Target, a bacterial Thermonuclease family protein (possibly one domain of it): MSSTAPSNSENDLYTYKAKITSVYDGDTVTANVDLGFKTWAHGEKIRLYRINTPEVRGVERPQGLISRDWLREKLMDKEVLIRTVRDKKGKYGRYLAEIFLDGVNINEQLVEEGLAEYKEY
Starting binder, a nanobody of 122 residues: EVQLQASGGGFVQPGGSLRLSCAASGATFRNAVMGWFRQAPGKEREFVSAISARSSGFHYYADSVKGRFTISRDNSKNTVYLQMNSLRAEDTATYYCAWLPVSSGGGFESYWGQGTQVTVSS

Numbering ran sequentially along each chain, not by an antibody scheme. The site on the target combined a helical stretch, including P62, Q63, L65, I66, D69 and E73, with the loop residues G114, L115, A116 and E117. It was a mixed surface: nonpolar patches around P62, I66 and L115, with acidic side chains close by.

The starting nanobody met it with all three CDRs and some framework. In CDR1, V33 lay against G114. In CDR2, A50 sat on I66, S52 hydrogen-bonded to E113, R54 made salt bridges with E112 and E113, and F58 covered W70 and L115. In CDR3, L100 rested on Q63, the backbone of P101 hydrogen-bonded to Q63, and V102 spanned G114 to E117. Framework residues F47 and Y60 added contacts to P62 and to L65 and I66. Structures and outcomes alike were computed, not measured: each mutation was judged by how a structure prediction model rated the resulting interface, so real binding remained unknown.

The first mutant carried L100→K in CDR3. The leucine had rested on the target's Q63. The change was predicted to be strongly damaging, and the parent sequence stayed as it was. The model gave no placement of K100 that could be trusted, so there were no new contacts to read. A likely reason is that lysine put a charge where a nonpolar side chain had been in contact.

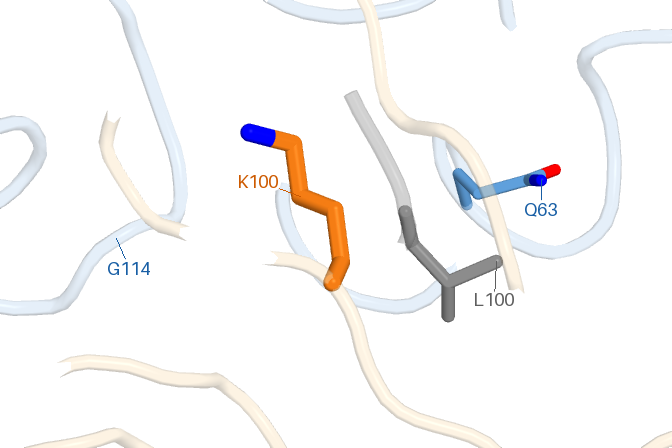
L100→K in close-up, with the old side chain in gray, the new one in orange and target residues Q63 and G114 in blue. Each close-up shows one of several predicted models, with close polar atoms joined by dashes; a bond that most other predictions lack is treated as absent in the text.

Next came F29→S in CDR1. F29 had no lasting contact with the target. This mutation was predicted to be advantageous, and it entered the parent sequence. S29 did not reach the target either, but the binder shifted: V33 now lay on Q63 and the backbone of G106 hydrogen-bonded to E60, while R54 lost its salt bridge with E113. The contacts did not show how a residue away from the interface produced the gain.

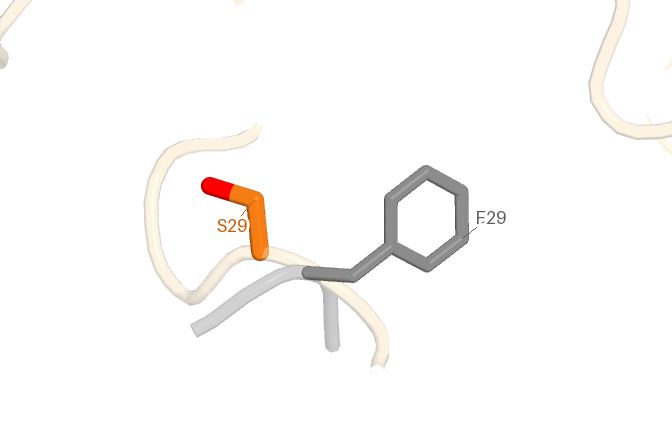
F29→S in close-up, with no target residue close enough to be drawn.

The following mutant paired S52→Y in CDR2 with S103→V in CDR3. In the shifted pose, S52 only grazed I66 and L115, and S103 sat against E117. Together the mutations were predicted to be advantageous, and both were carried forward. Y52 now lay firmly on I66 and L115, and V103 covered P54, L115 and A116. S56 gained a hydrogen bond to E73, although L100 lost its firm contact with Q63. The likely reason is that two small polar side chains gave way to larger or more nonpolar ones over a nonpolar patch; the pair was not separated, so neither can take the credit.

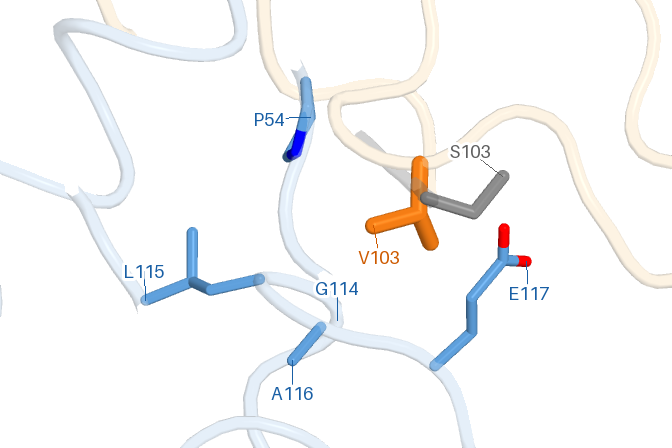
S103→V in close-up, the old binder laid onto the new pose, with target residues P54, G114, L115, A116 and E117.

F58→K was then tried alone in CDR2. In the parent sequence, F58 covered D69 and W70. The prediction was strongly damaging, and the mutation was dropped. K58 did form a salt bridge with E73 and lay along I66, but the aromatic contact with W70 was gone, and S56 lost its hydrogen bond to E73. The new charge pairing apparently did not make up for these losses in this background.

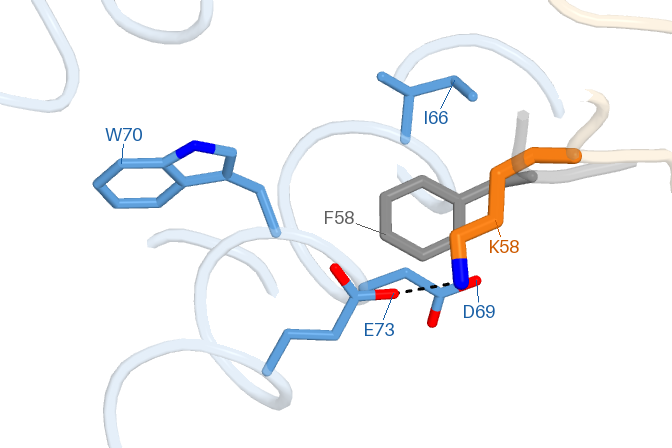
F58→K in close-up, with target residues I66, D69, W70 and E73.

Another mutant combined Y52→G in CDR2 with G105→D in CDR3. Y52 had covered I66 and L115, and the backbone of G105 had hydrogen-bonded to E117. The pair was predicted to be strongly damaging, so the parent sequence did not change. The binder settled in a different pose, in which G52 held nothing on the target and D105 merely brushed E117. Glycine offered no side chain to cover the nonpolar patch, and aspartate brought a negative charge toward an acidic residue; either could have contributed.

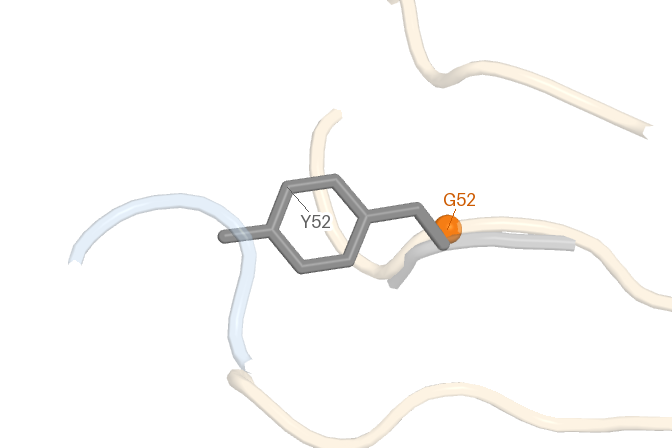
Y52→G in close-up, the old binder laid onto the new pose, with no target residue close enough to be drawn.

F58→K returned, this time with G105→R. The parent residues were the phenylalanine over D69 and W70 and the glycine whose backbone bonded to E117. This combination, too, was predicted to be strongly damaging and was not kept. K58 again paired with E73, but R105 found no lasting partner, and the backbone bond to E117 disappeared. One salt bridge probably could not offset the loss of both original contacts.

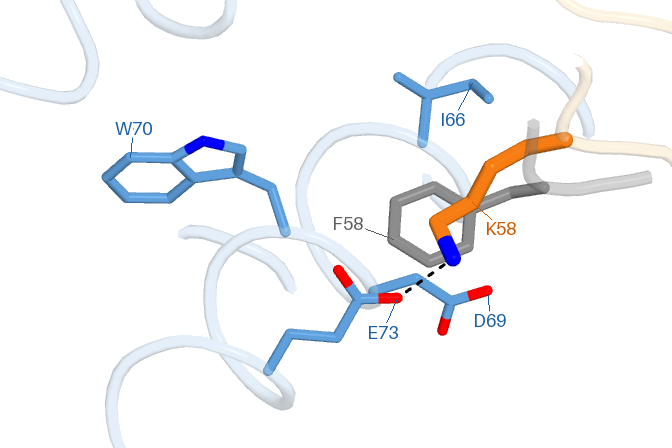
F58→K in close-up, with target residues I66, D69, W70 and E73.

A fourfold mutant carried S56→R and F58→Q in CDR2, and V102→K and S104→K in CDR3. S56 had hydrogen-bonded to E73, F58 had covered D69 and W70, V102 had lain on P54, Q63 and L115, and S104 had lightly touched E117. The set was predicted to be strongly damaging, and the parent sequence was retained. No reliable placement emerged, so the new side chains could not be assigned contacts. Replacing V102 with a charged residue over a largely nonpolar surface was a plausible cost, but four simultaneous changes hide their separate effects.

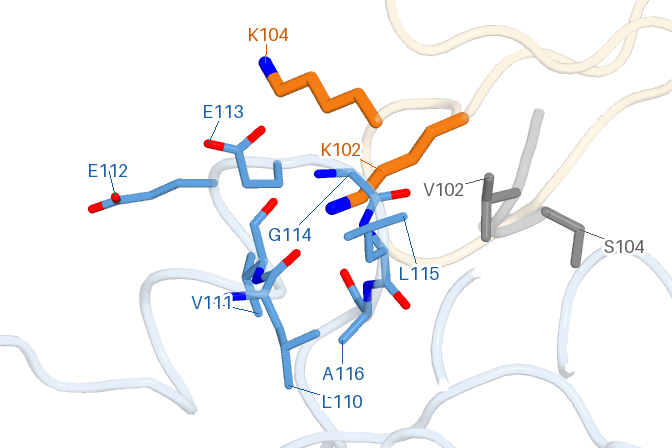
V102→K and S104→K in close-up, the variant laid onto the earlier design's pose, with target residues L110, V111, E112, E113, G114, L115 and A116.

S104→G followed as a single change in CDR3, at the serine lightly touching E117. It was predicted to be damaging and went no further. G104 kept the same light touch. Elsewhere, N31 gained a hydrogen bond to the backbone of E113 and L100 regained Q63, while Y52 lost L115 and S56 lost E73. This mixed exchange did not settle the matter; glycine's extra flexibility may have loosened the loop.

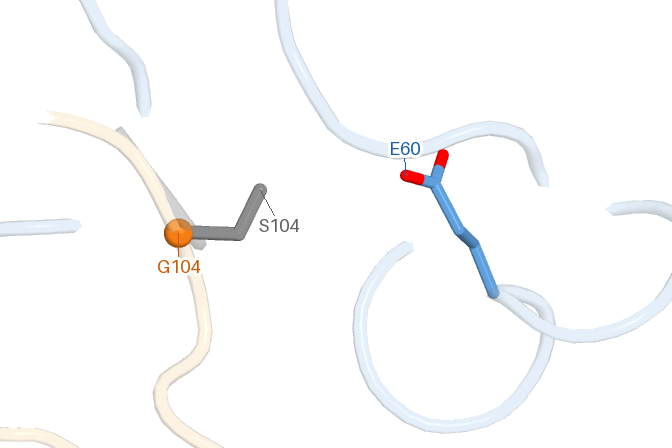
S104→G in close-up, with target residue E60.

L100→M changed the CDR3 leucine that, in this parent sequence, only skimmed Q63. The mutation was predicted to be damaging, and leucine stayed. M100 actually made a firmer contact with Q63, while Y52 lost L115, so local contact alone did not explain the result. Methionine's longer, more flexible side chain may have suited the site less well than leucine.

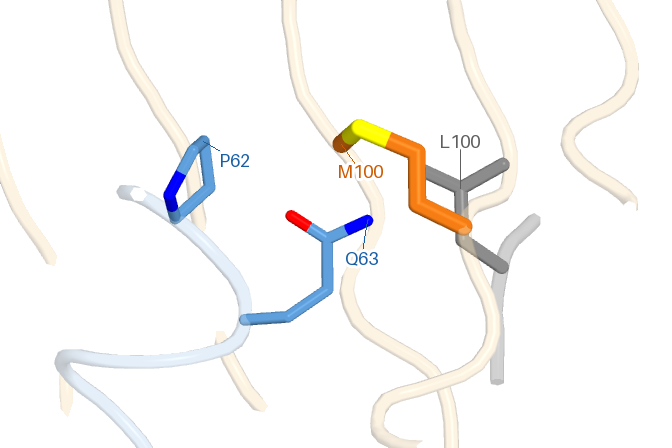
L100→M in close-up, with target residues P62 and Q63.

G105→R was also tested alone, at the glycine whose backbone hydrogen-bonded to E117. As a single change it was predicted to be damaging, and the parent sequence kept its glycine. R105 lay against E117, but the backbone hydrogen bond was no longer present. Opposite charges alone were apparently insufficient compensation here.

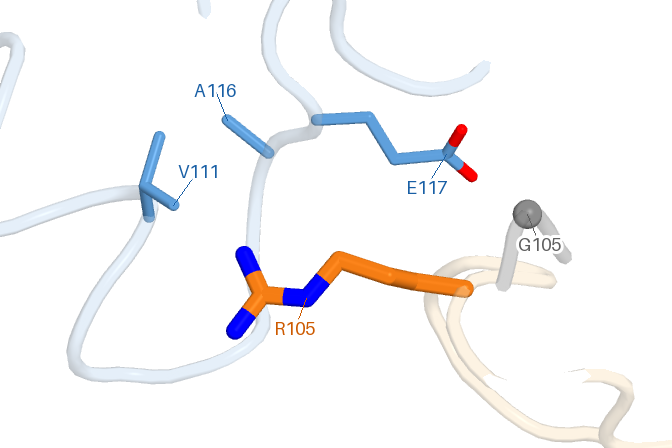
G105→R in close-up, with target residues V111, A116 and E117.

At S104, beside E117, another mutant carried S104→H. Histidine was predicted to be damaging, and serine remained. H104 grazed both Q63 and E117; N31 gained the backbone of E113, while S56 lost E73. The contacts gave no clear explanation, though histidine's larger ring may have fitted less easily than serine.

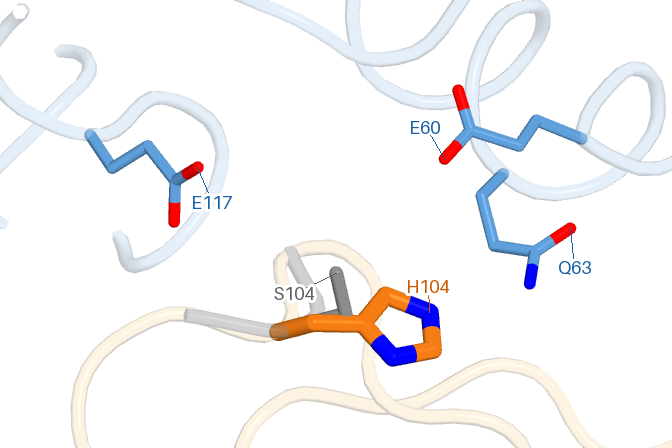
S104→H in close-up, with target residues E60, Q63 and E117.

P101→K and V102→I came together in CDR3. P101 had only skimmed Q63, whereas V102 had covered P54, Q63 and L115. The pair was predicted to be strongly damaging and was left out. K101 still just skimmed Q63, and I102 lay on P54, G114, L115 and A116, but V103 lost P54 and L115. The bulkier isoleucine may have crowded its neighbor, although the lysine beside it was not ruled out as the cause.

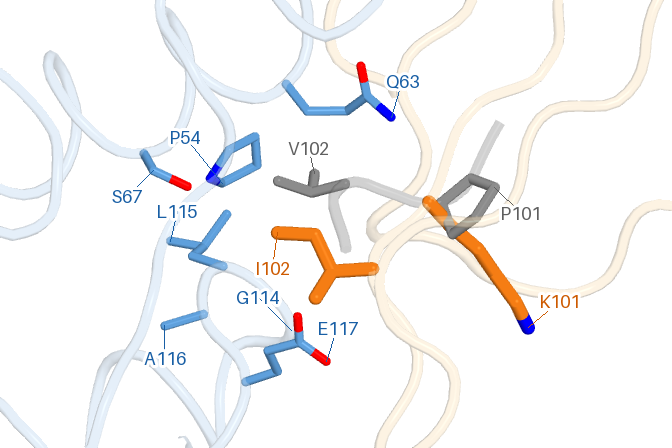
V102→I and P101→K in close-up, with target residues P54, Q63, S67, G114, L115, A116 and E117.

The next pair was V33→A in CDR1 and G105→A in CDR3. V33 had lain on I66, and the backbone of G105 had bonded to E117. Together they were predicted to be damaging, and the parent sequence stood. A33 hardly reached I66, and A105 held no lasting contact. A smaller nonpolar side chain at 33 and the missing backbone bond at 105 were both possible reasons.

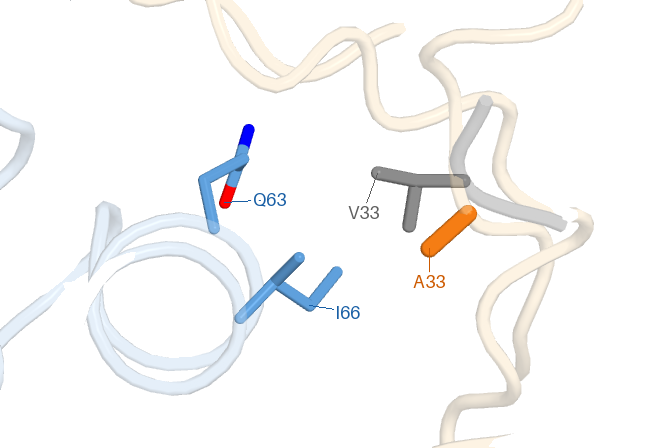
V33→A in close-up, with target residues Q63 and I66.

Another fourfold mutant carried Y52→N and F58→A in CDR2, with P101→A and V103→P in CDR3. Y52 had covered I66 and L115, F58 had covered D69 and W70, P101 had skimmed Q63, and V103 had lain on P54, L115 and A116. The prediction was strongly damaging, and none of the four was adopted. The model offered no dependable pose. Loss of nonpolar and aromatic surface was a likely factor, but the individual shares could not be separated.

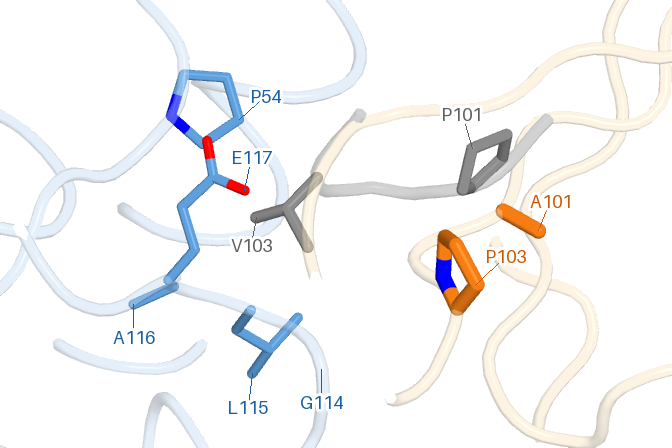
V103→P and P101→A in close-up, the variant laid onto the earlier design's pose, with target residues P54, G114, L115, A116 and E117.

One more fourfold mutant joined A53→L and F58→K in CDR2 with G105→R and S110→N in CDR3. A53 and S110 had made no lasting contact, F58 had covered D69 and W70, and the backbone of G105 had bonded to E117. This set was predicted to be advantageous, and all four mutations entered the parent sequence. K58 lay on I66 and paired with E73. R105 kept the backbone bond to E117 while its side chain hydrogen-bonded to the backbone of V111. N110 grazed Q63, and L53 touched nothing lasting. The fuller role of R105 may have helped, but F58→K and G105→R had failed together without the other two changes, and the contacts did not show what L53 or N110 contributed.

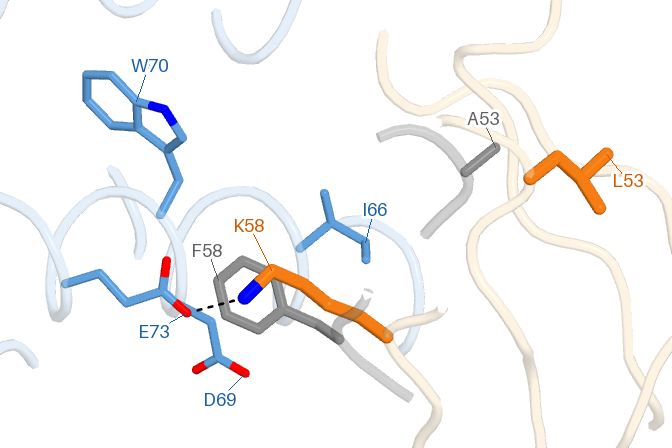
F58→K and A53→L in close-up, with target residues I66, D69, W70 and E73.

That mutant was the best of the series, predicted to be far better than the starting nanobody. It carried F29→S, S52→Y, A53→L, F58→K, S103→V, G105→R and S110→N: EVQLQASGGGFVQPGGSLRLSCAASGATSRNAVMGWFRQAPGKEREFVSAIYLRSSGKHYYADSVKGRFTISRDNSKNTVYLQMNSLRAEDTATYYCAWLPVVSRGGFENYWGQGTQVTVSS

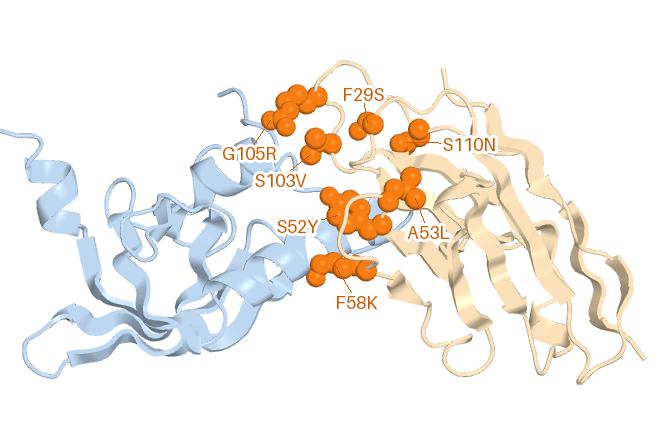
The whole final complex, with the target in pale blue, the binder in pale orange and the side chains that differ from the start as orange spheres.

What did this target want from a binder, as far as the predictions went? They favored nonpolar or aromatic side chains over P62, I66 and L115: V33, F37, F47, A50, Y52, V102 and V103 supplied them in the final model. Leucine was the best residue tried at 100, with lysine far worse and methionine worse. Changes at 33, 52, 102 and 103 were tested only in combinations, so their individual worth was less certain.

Around the acidic and polar rim, the predictions favored directed polar contacts: R54 and N31 to the backbones of E113 and G114, Y60 to D69 and the backbone of L65, and S104 to E117. At 104, serine outranked glycine and histidine. At 105, every replacement that lost the backbone bond to E117 was in a mutant that ranked worse, while arginine was accepted in the one that kept it. At 58, lysine could pair with E73, but it ranked well only alongside the other three changes, so its value depended on context.

The predictions advised against lysine at 100, against acidic side chains near E117, and against trusting a new salt bridge by itself. They also left a caution: F29→S helped without touching the target, so contacts alone did not tell the whole story.